The target was the curli assembly protein CsgC from Hyphomicrobiales.

Target sequence: MRHAAALLVGLAAACGAGDAVAQDGGAVATPSIAIVPTEAGVQITASAVGLGVAEIEGSVEIDRTGGSGTVTTRQNRTLKLSAGQSQDIARTALSLAKGDRISIRVVLRQGGRVVGKAEVSSGEP

Starting nanobody, numbered sequentially along the chain: QVQLVESGGGVVQTGDSLMLSCTVSGHTFSTSSFGWFRQTPRKQREFVAAIFSGRDFVIYGNSVKGRFTVSRDNAKNMVYLRMNSLKPEDTAVYFCAVEKRPGYINIFGISKFYWGQGTQVTVSS

Predicted structure:
Amino acid sequence: MRHAAALLVGLAAACGAGDAVAQDGGAVATPSIAIVPTEAGVQITASAVGLGVAEIEGSVEIDRTGGSGTVTTRQNRTLKLSAGQSQDIARTALSLAKGDRISIRVVLRQGGRVVGKAEVSSGEP
Amino acid sequence: QVQLVESGGGVVQTGDSLMLSCTVSGHTFSTSSFGWFRQTPRKQREFVAAIFSGRDFVIYGNSVKGRFTVSRDNAKNMVYLRMNSLKPEDTAVYFCAVEKRPGYINIFGISKFYWGQGTQVTVSS
């Protein structure tokens, strides 16, 4: 079996994340969150991937909570995207002490309307 | 060549628990990060949970946080998804996936994974 074939089965929502829009040009962009564990915590890259030509505002909110206290970061960026193009909204490195938690929220907007959203949180294994 | 095989799906009732397993072969298990995704008849594949190769770091989609737990057994090359307090909206085909880049996971990027064939979970009202 080919892994690429499995991805093609998701054609109408091929980006796999966030809110889906109409495939035939109603689609705007989809959020992407990449997380790389580090020795002291994580590196987080929030991006938008264009589904067509679009200008969007990407917003990223990252919260770290727990015994170390609460830290919130917020970043916004206006992006001009073409189909298949990925551009970063924010790249953040965070330390995580034992018991800390993170929450990541990415929102993509076009003309004030939410066109994509991704929300994830750390938890217990 | 990489193979991922999911098992443990079935028909259960609201409030039940179920544990899914994913057997991984043909890939370096101990240094890889793994994800669980699900797909409903709505066609959009949704991120469920990820477990990273480093320290016990796990990420959940907000719809399942507090109810689902992801874990791994490096000796058996297996990844698990324990699902508690199941709801009808959890009905989906569940896929296990491995990120092609060691120590990395893109929660919302689909081109970077090897995928399993999926296992059906159906939660009755």

Every structure and binding effect described here was predicted by computation, and none was measured.

Relative to the starting template, I59→D made the nanobody a far poorer predicted binder. In CDR2, I59 had rested against target I35, I102, V120, S121 and S122, and with aspartate no reliable complex could be modelled. Burying a charge in such a largely hydrophobic patch was probably too costly. The template kept I59.

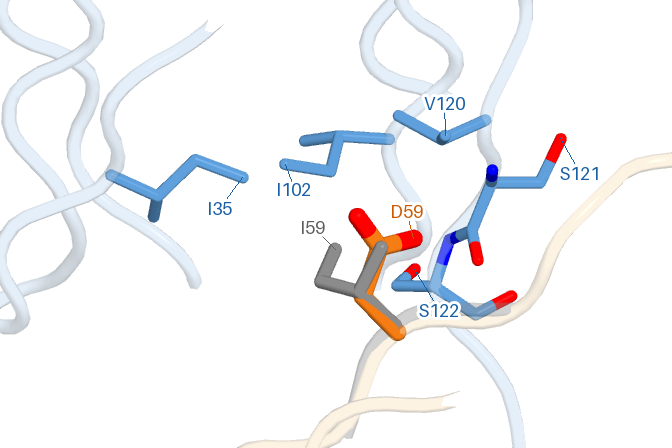
I59→D laid onto the earlier design's pose near target I35, I102, V120, S121 and S122, with the old side chain gray, the new one orange and target residues blue. Dashes in these pictures mark polar contacts in a single prediction; only those that persist from model to model count as bonds in the text.

On a quick pass, D56→T + I110→Y seemed neutral for predicted binding. Position 56 in CDR2 only grazed target P125 with either side chain. In CDR3, I110 had touched target C15, whereas tyrosine reached V9, G10 and V49. The new contacts brought no net gain, and neither mutation was kept.

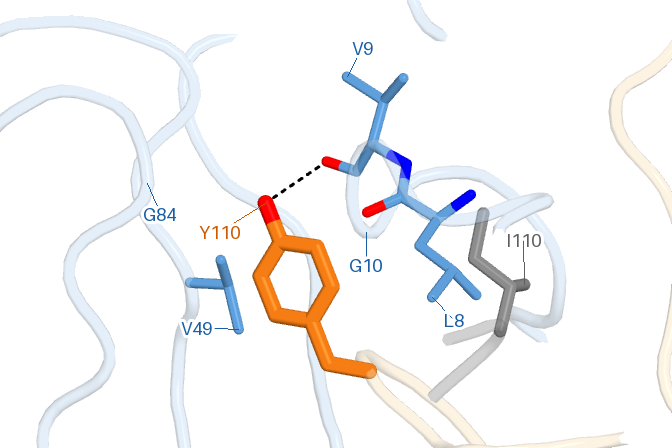
I110→Y with target L8, V9, G10, V49 and G84, the old binder laid onto the new pose.

With I107→F in place, the target was predicted to be engaged about as well as by the template. This CDR3 isoleucine had formed a backbone hydrogen bond with target I33 and leaned on I35 and V120. Phenylalanine met target L8 instead, in an altered binding position, so one hydrophobic contact may have made up for others. The template was unchanged.

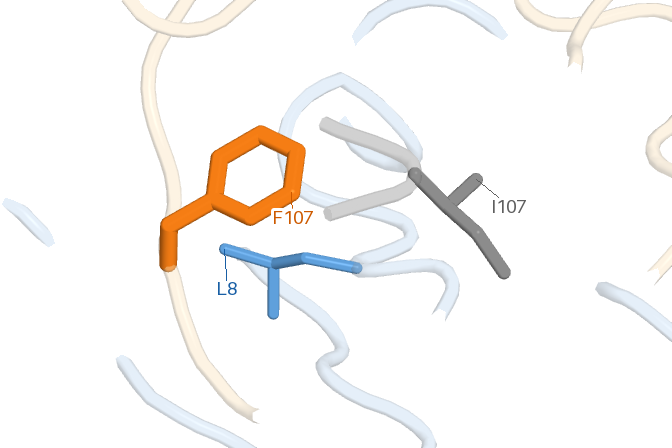
I107→F beside target L8, the old binder laid onto the new pose.

Compared with the template, F57→P gave a weaker predicted binder and was dropped. The CDR2 ring had spanned target V42, L96, I102 and S122, of which proline retained only V42. The nanobody also moved, and its V58 no longer rested on target G123. Proline covers less surface and constrains the backbone, and either effect could have contributed.

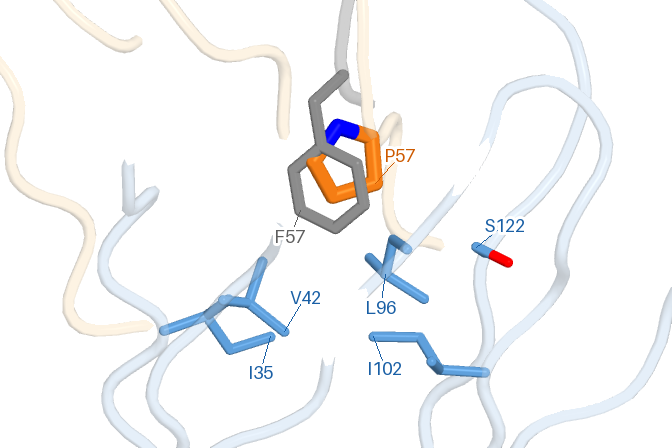
F57→P with target I35, V42, L96, I102 and S122.

N106→L + F108→I, both in CDR3, appeared to leave predicted binding level. Leucine traded the asparagine's hydrogen bond to target S32 for contact with A34. F108 had touched target I33, A118 and V120, while isoleucine, in a shifted complex, kept A118 and hydrogen-bonded through its backbone to S32 and I33. Gains and losses may have balanced, and the pair was not adopted.

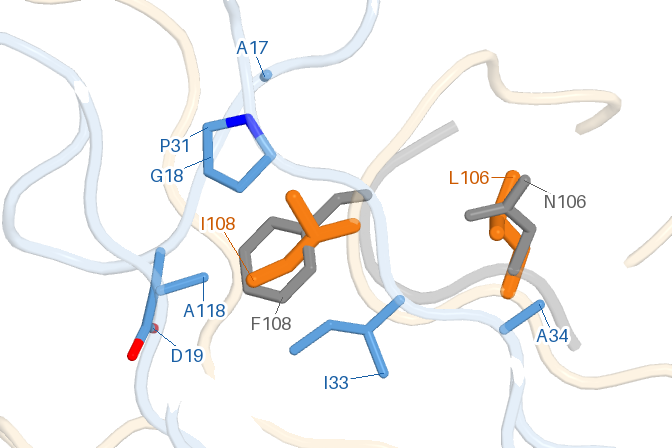
N106→L + F108→I with target residues including P31, I33, A34 and A118.

With F52→Y, the modelled nanobody held the target about as well as before. The CDR2 ring stayed against target I35 and P37, and the added hydroxyl allowed a hydrogen bond to the I35 backbone. Elsewhere, the bond from nanobody N106 to target S32 disappeared. Either aromatic residue seemed to suit the site, and F52 remained.

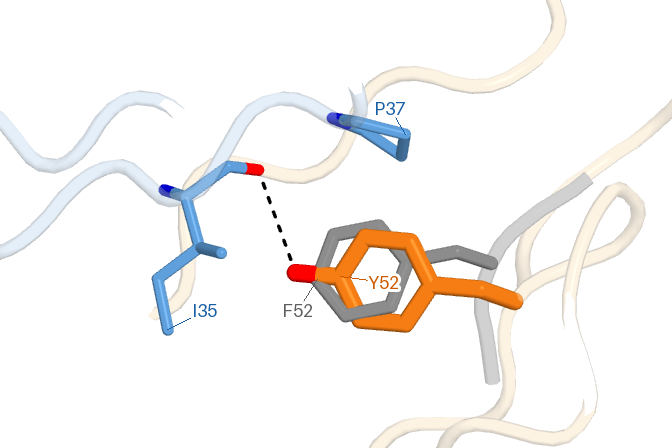
F52→Y beside target I35 and P37.

Relative to the template, S111→R produced an equivalent predicted binder. This CDR3 serine had only brushed target L7, and arginine found no lasting partner. The position seemed peripheral, and the mutation was left behind.

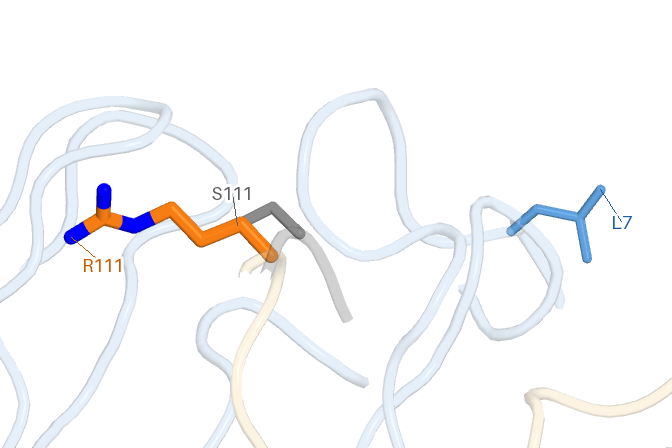
S111→R near target L7.

V58→A + I110→K seemed to help predicted binding, and this variant became the template. In CDR2, alanine preserved the backbone hydrogen bond to target G123 and the contact with P125, but gave up valine's packing against G123 and E124. Lysine at 110 left target C15 and only skimmed G84. As the nanobody repositioned, its K65 was no longer close to target R101, which may have relieved repulsion between positive charges. The gain could not be assigned to either mutation alone.

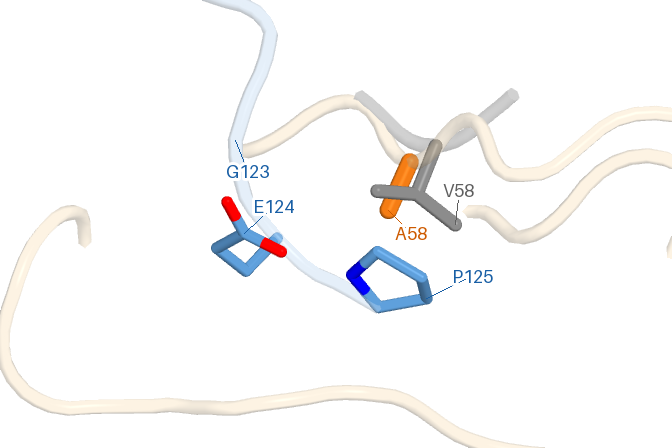
V58→A with target G123, E124 and P125.

With K112→Y added, the target was engaged better in the prediction, and the template was updated again. Neither side chain at this CDR3 position made a persistent target contact, so the benefit was presumably indirect. In the adjusted complex, nanobody N106, I107 and F108 gained contacts with target A34, S32 and V49, respectively. Meanwhile, nanobody R55 lost a hydrogen bond to the target L96 backbone, and I59 and I107 parted from target I102 and I35, respectively.

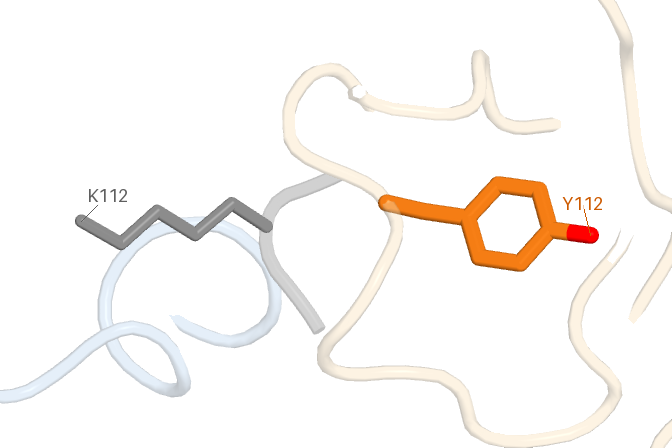
K112→Y, the old binder laid onto the new pose, with no target residue close enough to draw.

Against this template, F108→G + G109→L yielded a comparable predicted binder and was not retained. F108 had lain against target T30, S32 and V49. After the change the nanobody sat differently, and neither CDR3 position held on to the target. The ring at 108 thus appeared dispensable, at least with leucine beside it.

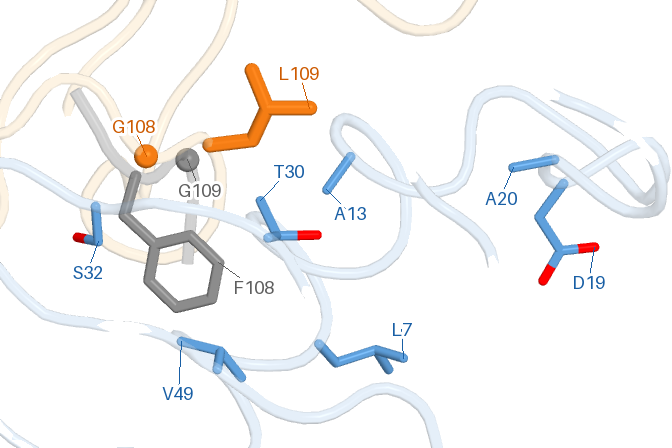
F108→G + G109→L with target residues including T30, S32 and V49.

F52→G + G103→E seemed to hurt predicted binding, so the template stood. Glycine removed the ring that had covered target I35 and P37, while glutamate in CDR3 only skirted those residues. The complex rearranged, bringing nanobody F57 to target I35 and Y60 to S122, but separating Y60 from the target E124 backbone and T69 from P125. The missing ring was a plausible cause, though a charge beside a nonpolar patch could also have mattered.

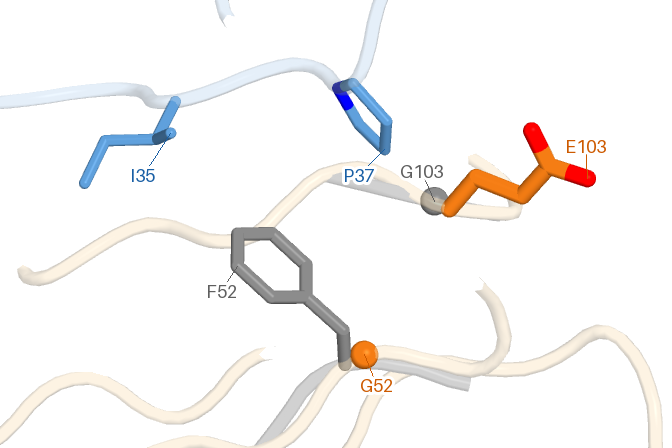
F52→G + G103→E near target I35 and P37.

With N106→Y, the target was predicted to be held less well, and asparagine stayed. Tyrosine kept the contact with target A34 but lost the hydrogen bond to S32 as the nanobody shifted. Earlier variants had lost that bond without a net penalty, so the ring's bulk may have been part of the problem.

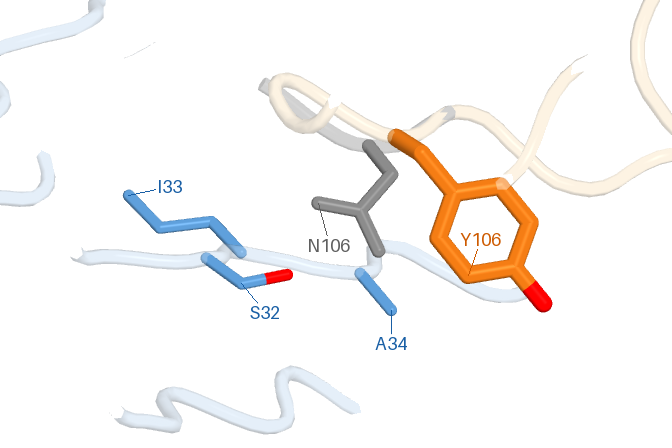
N106→Y with target S32, I33 and A34.

Relative to the template, I107→F + F108→A made a poorer predicted binder and was set aside. Phenylalanine at 107 kept the backbone bond and contact with target I33, but exchanged S32 for I35. Alanine at 108 retained S32 and lost T30 and V49. In the new arrangement, nanobody N106 left target A34, although I59 and W115 gained contacts. Both I107→F and removal of the ring at 108 had been tolerated in other settings, so the combination or the changed template may have been responsible.

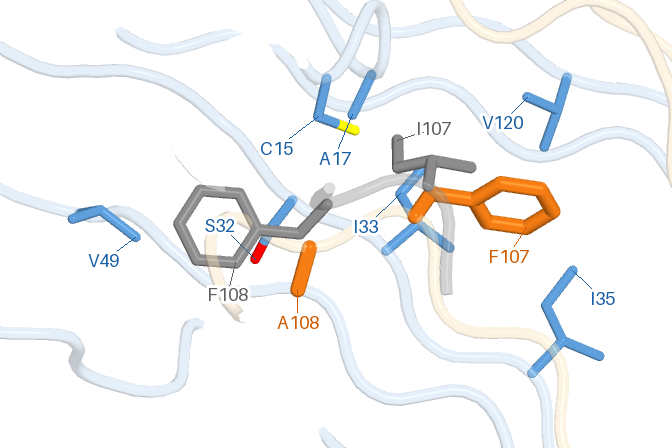
I107→F + F108→A with target residues including S32, I33, I35 and V49.

K110→L appeared to weaken predicted binding, and lysine was retained. It had no stable partner in the template, whereas leucine reached target A14. The nanobody moved, with its I59 gaining target I102 and its I107 losing S32. The contacts did not clearly explain the decline, but an extra hydrophobic contact here was no guarantee of improvement.

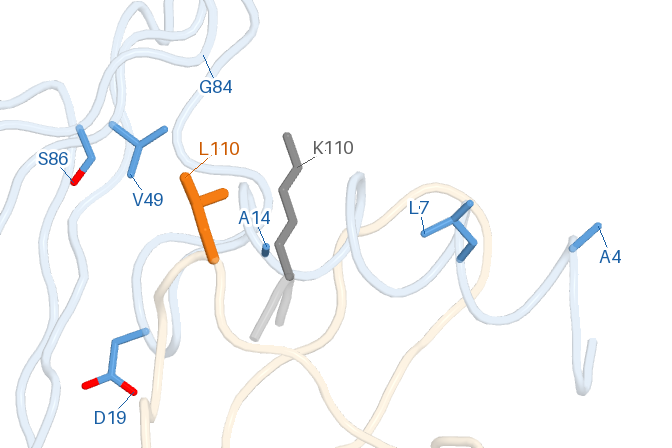
K110→L with target residues including L7, A14, V49 and G84.

With I59→T, modelled engagement of the target was far worse, and the mutation was rejected. Threonine still touched target I35 and V120 but no longer S122. In the displaced complex, nanobody F57 traded target L96 for I35, and both N106 and I107 lost their hold on target S32. Together with the aspartate variant, this suggested that position 59 needed isoleucine's nonpolar bulk, since even an uncharged polar replacement fared badly.

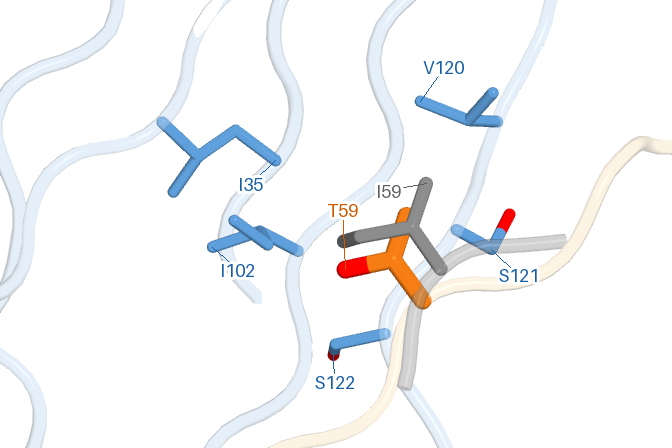
I59→T with target I35, I102, V120, S121 and S122.

Compared with the template, F113→A gave a better predicted binder and was carried forward. Neither residue at this CDR3 position stayed in contact with the target. The nanobody settled differently, and its F57 lost contact with target S122, which did not account for the gain. Removing the ring may have changed how the loop sat.

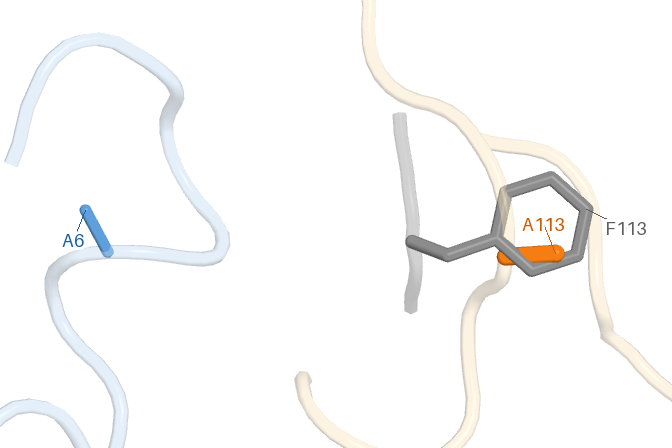
F113→A near target A6.

That variant was the best overall, combining V58→A + I110→K + K112→Y + F113→A. Its predicted binding was far better than that of the starting nanobody, and its interface was modelled with confidence.

Final sequence: QVQLVESGGGVVQTGDSLMLSCTVSGHTFSTSSFGWFRQTPRKQREFVAAIFSGRDFAIYGNSVKGRFTVSRDNAKNMVYLRMNSLKPEDTAVYFCAVEKRPGYINIFGKSYAYWGQGTQVTVSS

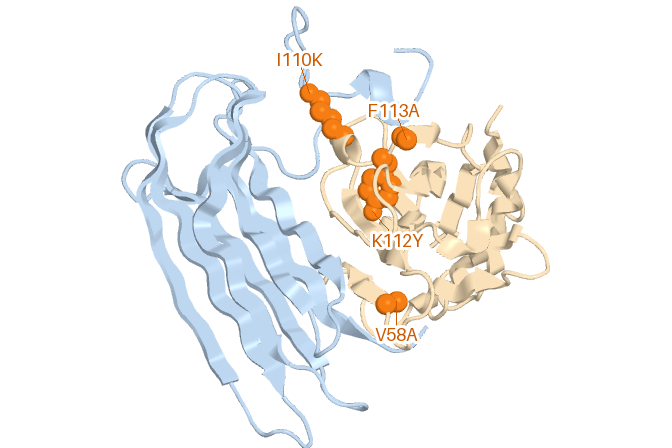
The whole final complex, with the target pale blue, the binder pale orange and the side chains that differ from the start shown as orange spheres.

Taken together, the predictions favored a binder that covered the target's hydrophobic strand surface and hydrogen-bonded along its backbone. The clearest preference was for isoleucine at nanobody position 59, against target I35 and V120. Aromatic residues suited position 57, over target V42 and L96, and position 52, over I35 and P37. Nanobody A58, Y60 and N62 paired with the backbone of target G123, S121 and E119, while I105 and I107 paired with target I35 and I33. A modest side chain such as asparagine suited position 106, beside target S32 and A34.

Later in CDR3, the predictions favored tyrosine at 112 and alanine at 113, neither in steady contact with the target, and lysine over leucine at 110, which ended up beside target L8 and V9. They argued against polar or charged residues at 59, proline at 57 and tyrosine at 106, and against the pairs F52→G + G103→E and I107→F + F108→A.